# Mutating a nanobody against the mRNA interferase RelE

The target was the mRNA interferase RelE from Actinomycetes.

Target sequence: MTYRVEFTRAAAKQVRKLPRQIRDRILTAVAGLAAEPRPQGAKKLVGEDTAWRIRIGNYRVIYDVLDEELIVTVVRAGHRREVYRR

Starting nanobody, numbered sequentially along the chain: QVQLVETGGGLVQPGGSLRLSCTASGFDITFYLMNWVRQAPGKGLEWLSGIYSLISDTSYADSVKGRFTISRDNAKNTLYLQMNSLQPDDTAVYFCARNPFNSYIFGSLDFEYWGQGTQVTVSS

All structures and binding effects described here, however plausible, were computed rather than measured.

## D57E

The first candidate lengthened the nanobody's D57, a CDR2 residue that lay against target R16 and formed a salt bridge with target R23. Predicted binding was essentially unchanged relative to the starting design. Glutamate kept both interactions, and binder F31 picked up a contact with target A34. Either acid seemed able to reach the arginines, and D57 was retained.

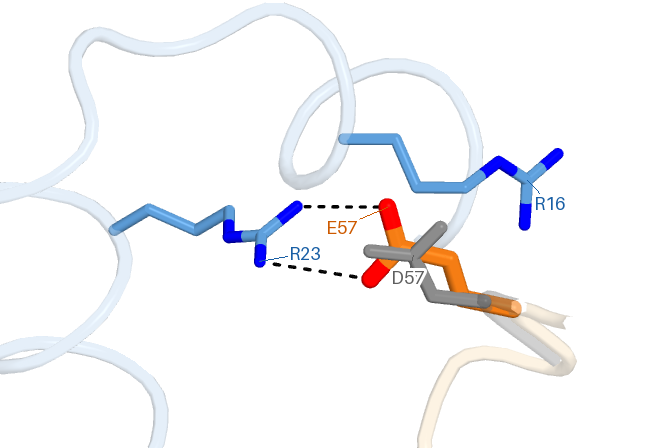
D57E beside target R16 and R23, with the old side chain in gray, the new one in orange and target residues in blue. Dashes in these pictures mark polar contacts in a single prediction; the discussion ignores those that don't recur across predictions.

## L54I and I55D

Two CDR2 residues changed together. L54 rested on target V5 and F7, while I55 contacted target F7, A12, V15, R16 and L27 and made a backbone hydrogen bond to R16. The variant's modelled grip loosened, and no reliable pose emerged. Placing a charge among so many nonpolar groups was a plausible cause, although the two mutations' effects could not be separated.

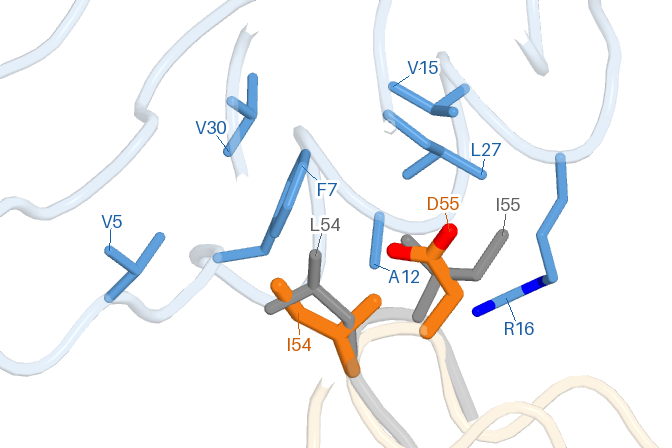
L54I and I55D overlaid on the earlier pose, near target V5, F7, A12, V15, R16 and L27.

## Y52E

Y52 in CDR2 leaned on target L27. With glutamate there, binding was expected to be far weaker than the starting design's. The complex could not be modelled with confidence, but a carboxylate would probably make a poor partner for leucine, which offers nothing to replace the water that a charged group sheds on burial.

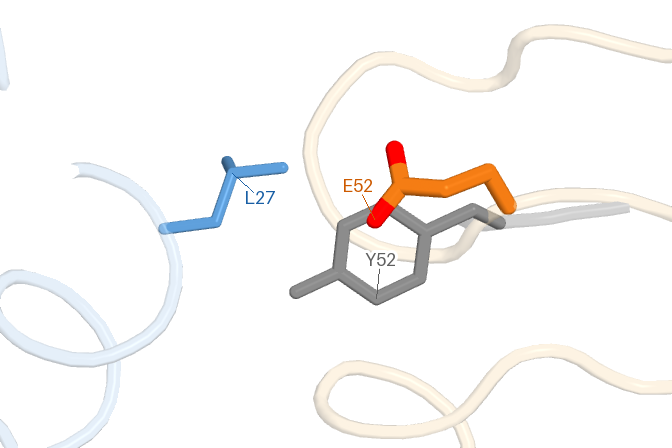
Y52E overlaid on the earlier pose, beside target L27.

## L54W

This candidate put tryptophan in place of binder L54, the neighbor of target V5 and F7. Predicted binding weakened sharply relative to the starting design, and the nanobody's placement became uncertain. Both side chains are hydrophobic, so the likelier problem was fitting a rigid double ring into a space that suited leucine.

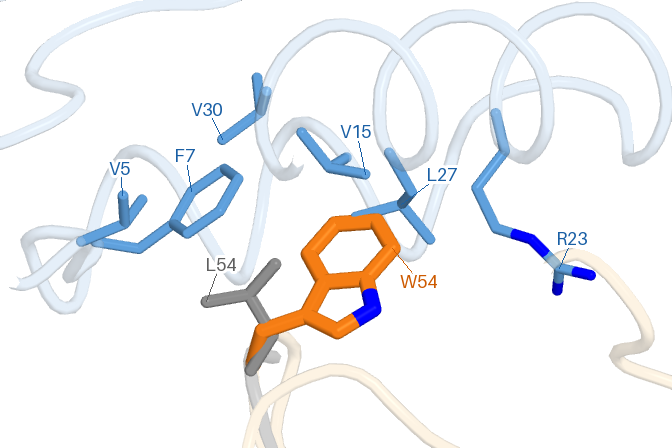
L54W overlaid on the earlier pose, among target V5, F7, V15, L27 and V30.

## F31H

In CDR1, F31 lay against target V5 and A31. With histidine in its place, the computed grip loosened greatly, leaving no trustworthy pose. Histidine preserves a flat ring but adds polar nitrogens, which may have been ill suited to these small nonpolar partners.

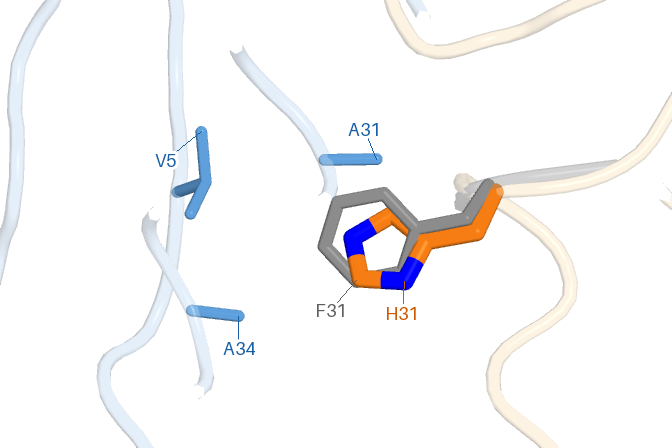
F31H overlaid on the earlier pose, near target V5, A31 and A34.

## F101Y

This mutation added a hydroxyl to F101, a CDR3 residue resting on target A31. Expected binding was on par with the starting design's, and the mutation was not kept. Tyrosine only grazed target T28 and A31, suggesting that close contact by this ring mattered little in this design.

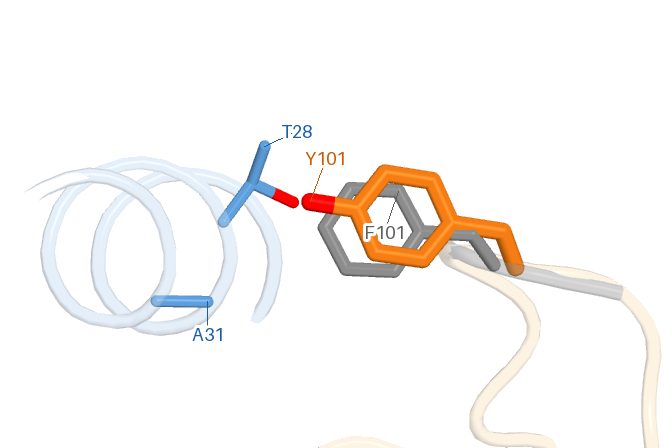
F101Y beside target T28 and A31.

## L54Y

Binder L54, which contacted target V5 and F7, was next changed to tyrosine. The prediction was for weaker binding than the starting design's, with no dependable pose. The loss was smaller than with tryptophan, consistent with a site that accommodated aromatic bulk poorly.

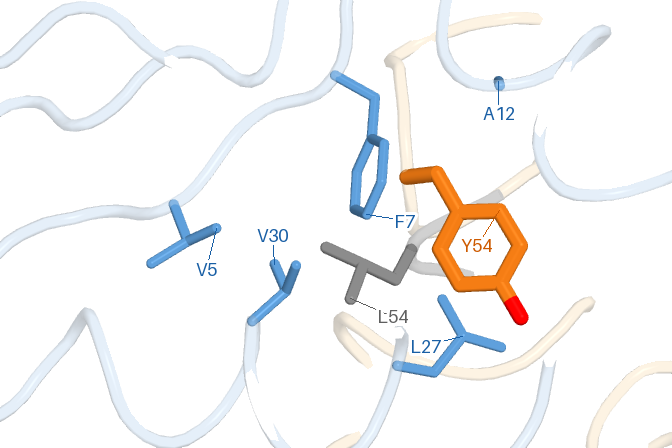
L54Y among target V5, F7, A12, L27 and V30.

## F31E

Glutamate replaced binder F31, removing the ring that covered target V5 and A31. The variant's predicted grip loosened markedly. Its contacts could not be established, but the result agreed with F31H in suggesting that this patch preferred a nonpolar partner.

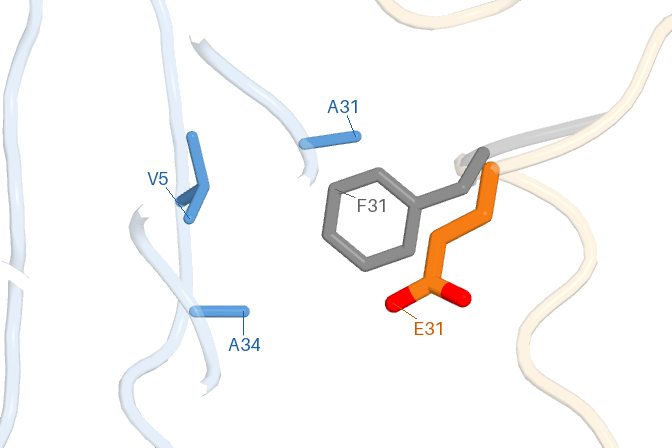
F31E overlaid on the earlier pose, near target V5, A31 and A34.

## Y52I

Isoleucine replaced binder Y52, whose ring sat against target L27. Binding was expected to be far stronger than the starting design's, and this candidate became the best design so far.

I52 itself only brushed target R23 and L27, but contacts appeared elsewhere: binder F31 with target A34, binder L54 with target L27, and binder F101 with target T28. A smaller, still hydrophobic side chain may have let the surrounding loops settle closer. A mutation can therefore matter through its neighbors as much as through its own contacts.

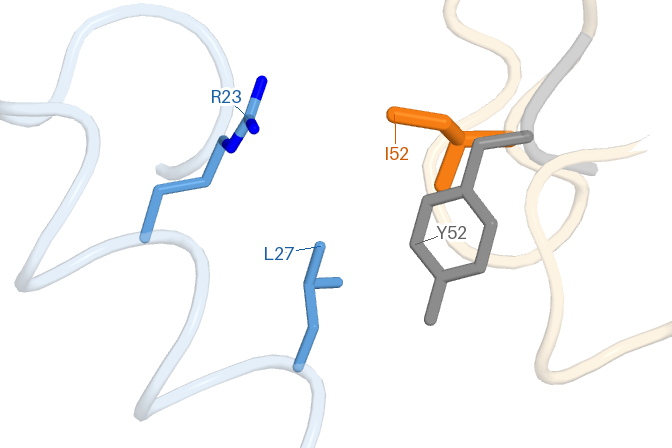
Y52I beside target R23 and L27.

## F31H on the Y52I background

Histidine was tried again at binder position 31, where phenylalanine now touched target V5, A31 and A34. Computed binding weakened relative to the best design so far. H31 retained only target A31, and binder F101 lost its contact with that residue, although binder I52 settled against target L27. The polar ring appeared to cover the nonpolar patch less well.

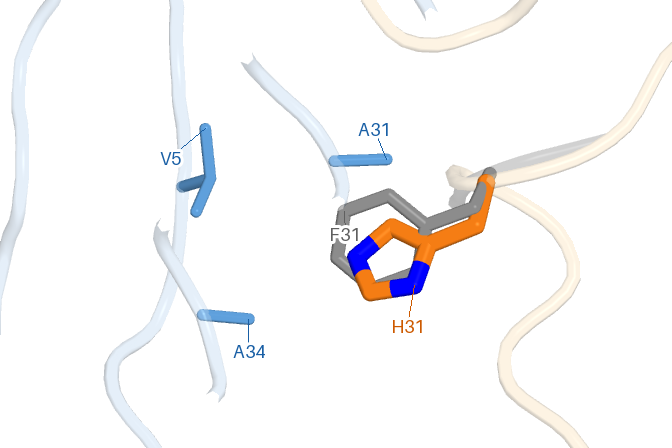
F31H beside target V5, A31 and A34.

## I55Y

Binder I55 nestled among target F7, A12, V15, R16 and L27, with a backbone hydrogen bond to R16. With tyrosine there, the modelled grip loosened drastically. The nanobody adopted a different pose, in which Y55 merely skimmed target D24. The ring was probably too large for the recess that isoleucine had filled.

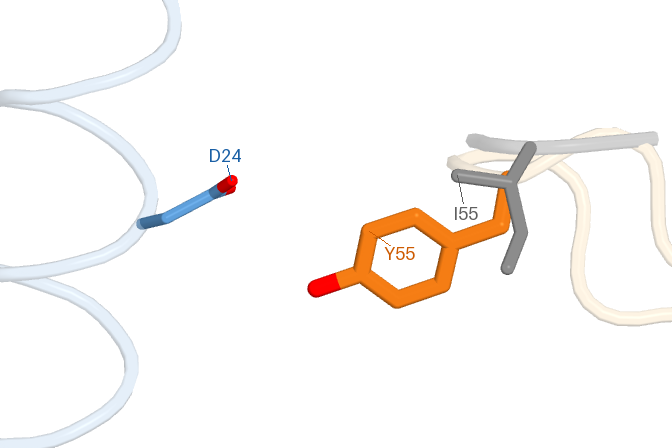
I55Y near target D24, with the previous binder overlaid on the new pose.

## L54G and D57Y

This candidate removed the side chain of binder L54, which contacted target V5, F7 and L27, and put tyrosine at binder D57, which lay against target R16. Expected binding was far weaker than that of the best design so far, and no pose was convincing. Lost hydrophobic contact, lost negative charge near the target's arginines, or both could have been responsible.

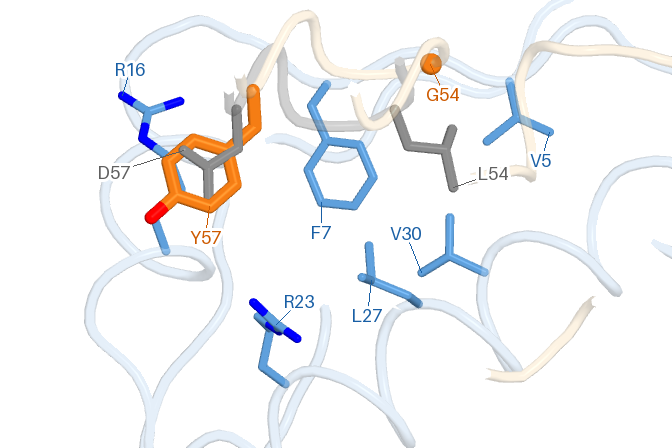
L54G and D57Y overlaid on the earlier pose, near target V5, F7, R16, R23 and L27.

## I52G

Binder I52, in only light contact with target R23 and L27, was reduced to glycine. Predicted binding weakened greatly, and the bound arrangement was uncertain. Those slight contacts did not explain so large a loss. Isoleucine may have supported the shape of CDR2, whereas glycine could have left a gap or made the loop too flexible.

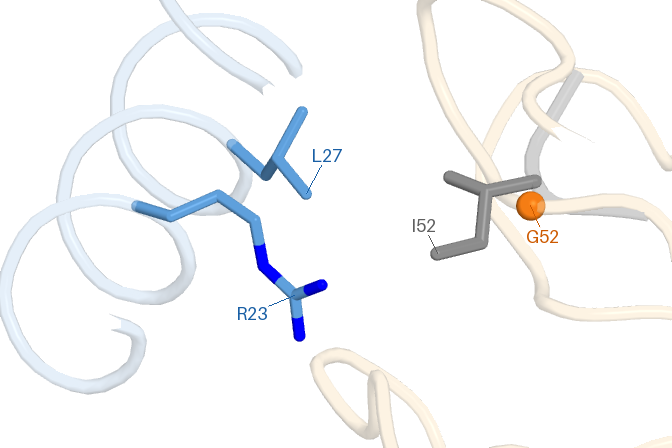
I52G overlaid on the earlier pose, beside target R23 and L27.

## F101I and Y104L

Two CDR3 aromatics became aliphatic. F101 had contacted target T28 and A31, while Y104 had lain on target D24 and L27 with a backbone hydrogen bond to target R23. The variant's computed grip loosened.

L104 preserved the tyrosine's interactions, but I101 found no consistent partner and binder F31 lost target A34. That pointed toward isoleucine's shorter reach at position 101, though neither mutation was tested alone.

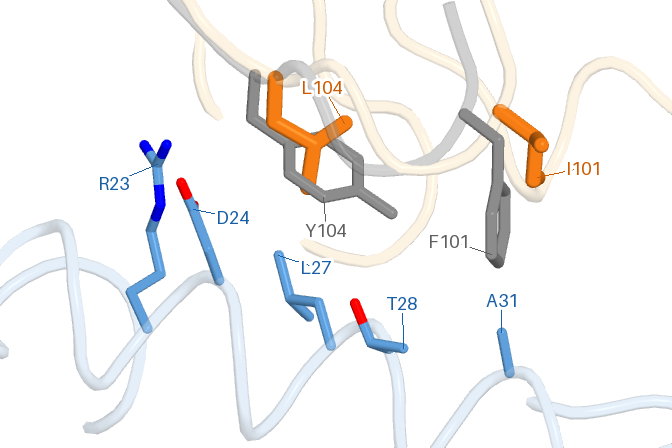
F101I and Y104L near target R23, D24, L27, T28 and A31.

## N102G and Y104W

In CDR3, glycine replaced N102, which touched and hydrogen-bonded to target T28. Tryptophan replaced Y104, the partner of target R23, D24 and L27. Binding was expected to be stronger than with Y52I alone, and both mutations were carried forward.

G102 scarcely reached target T28, but W104 formed its own hydrogen bond to that residue while keeping the tyrosine's interactions. Binder I52 also closed onto target L27. Tryptophan seemingly took over the asparagine's role, perhaps in space freed by glycine, but the gain could be credited only to the pair.

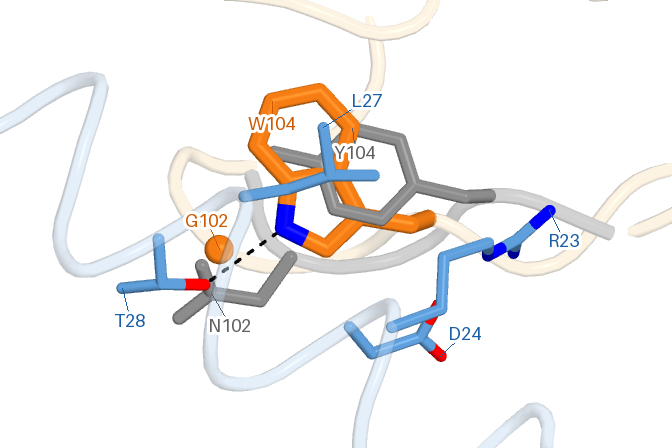
N102G and Y104W near target R23, D24, L27 and T28.

## I55M and S56D

Methionine replaced binder I55 in its recess among target F7, A12, V15, R16 and L27, and aspartate replaced binder S56, which grazed target R16. Modelled binding weakened severely relative to the best design so far, with no reliable pose. Although hydrophobic, methionine is longer and more flexible than isoleucine and may have fitted poorly. This candidate alone could not distinguish that from an effect of the added charge.

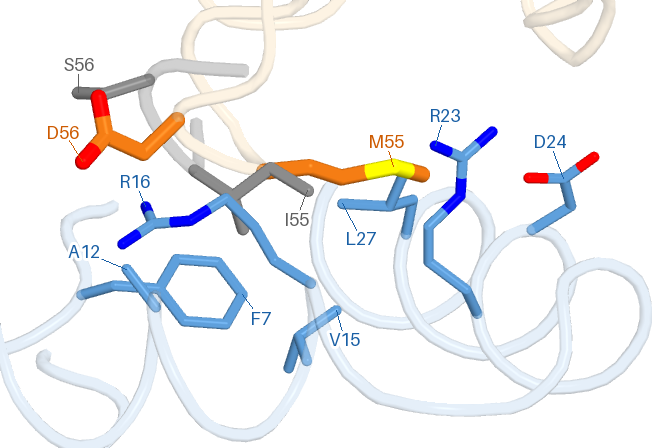
I55M and S56D overlaid on the earlier pose, near target F7, A12, V15, R16 and L27.

## S56D

Next, binder S56, lightly touching target R16, became aspartate by itself. The predicted grip neither tightened nor loosened appreciably, so serine stayed. D56 also only brushed the arginine, forming no salt bridge. This implicated I55M in the previous loss, either alone or in combination with the aspartate.

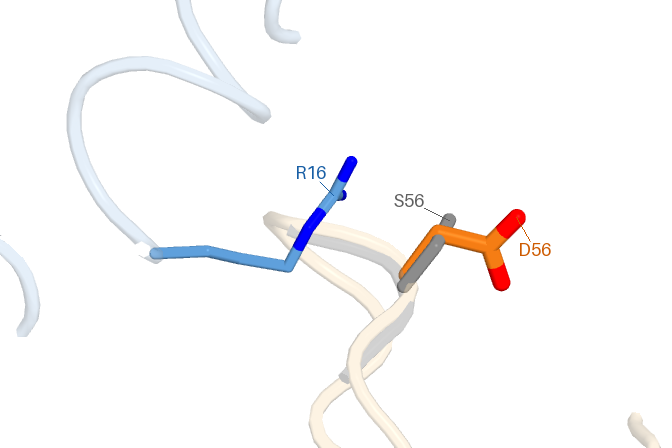
S56D beside target R16.

## F31L

Leucine replaced binder F31 against target V5, A31 and A34. Expected binding was stronger than that of the best design so far, and the mutation was kept.

L31 maintained all three contacts. Binder W104 gained packing against target T28 and A31, while binder F101 lost its contact with T28. Read alongside histidine and glutamate, this suggested that position 31 needed hydrophobicity rather than a ring, and that a smaller residue might let CDR3 sit better.

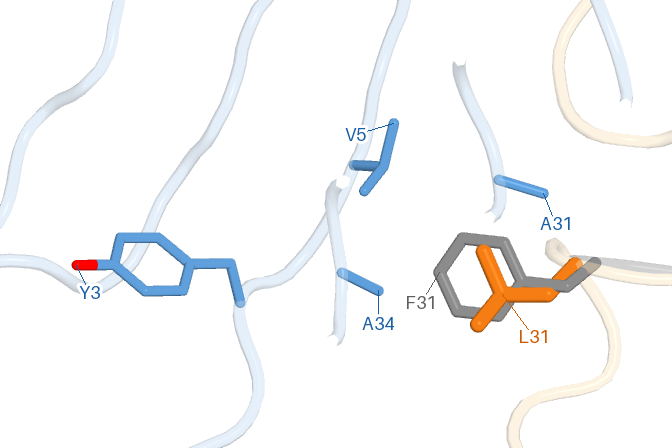
F31L among target Y3, V5, A31 and A34.

## S56G and F106Y

This candidate changed two peripheral binder residues: S56, which skimmed target R16, and F106 in CDR3, which skimmed target R23. Predicted binding was about unchanged, and neither mutation was adopted. G56 still grazed target R16, while Y106 made no persistent contact. Both positions probably contributed little to the interface.

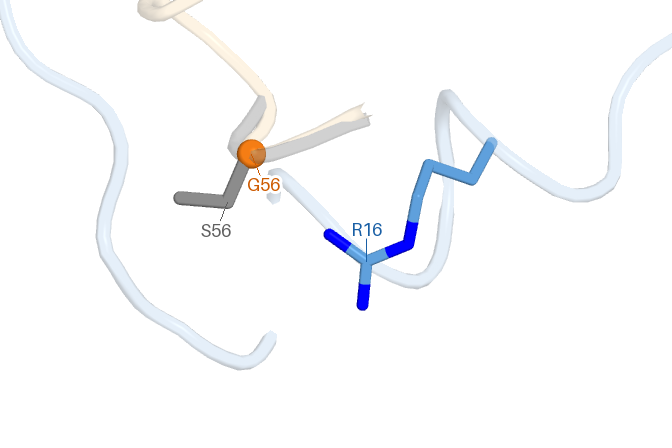
S56G beside target R16.

## The final design

The best design overall combined F31L, Y52I, N102G and Y104W. It was predicted to bind far better than the starting nanobody, with a confidently modelled interface.

Final sequence: QVQLVETGGGLVQPGGSLRLSCTASGFDITLYLMNWVRQAPGKGLEWLSGIISLISDTSYADSVKGRFTISRDNAKNTLYLQMNSLQPDDTAVYFCARNPFGSWIFGSLDFEYWGQGTQVTVSS

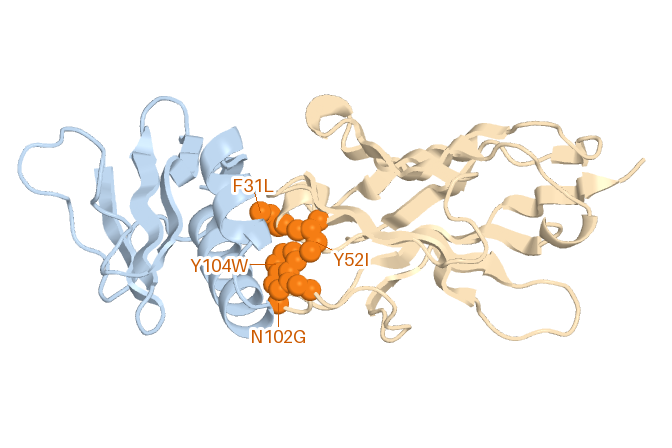
The final complex, with RelE in pale blue, the nanobody in pale orange and side chains that differ from the start as orange spheres.

## What RelE wants from a binder

The predictions favored medium-sized aliphatic side chains against RelE's nonpolar surface. Binder L31 covered target V5, A31 and A34, binder I52 met target L27, and binder L54 spanned target V5, F7, L27 and A31. Binder I55 filled the recess formed by target F7, A12, V15, R16 and L27, adding a backbone hydrogen bond to R16.

Beside this core, an acid at binder position 57 paired with target R23, and aspartate and glutamate fared alike. In CDR3, the models favored W104 together with G102, placing a broad ring across target D24, L27, T28 and A31, with a hydrogen bond to T28 and a backbone hydrogen bond to R23. Binder position 101 accepted phenylalanine or tyrosine, while 56 and 106 appeared tolerant of the changes tried.

The predictions argued against polar or charged residues at binder position 31, tyrosine, glutamate or glycine at 52, and large aromatics at 54 or 55. Every candidate that altered L54 or I55 lost predicted binding, making those two residues the first to preserve.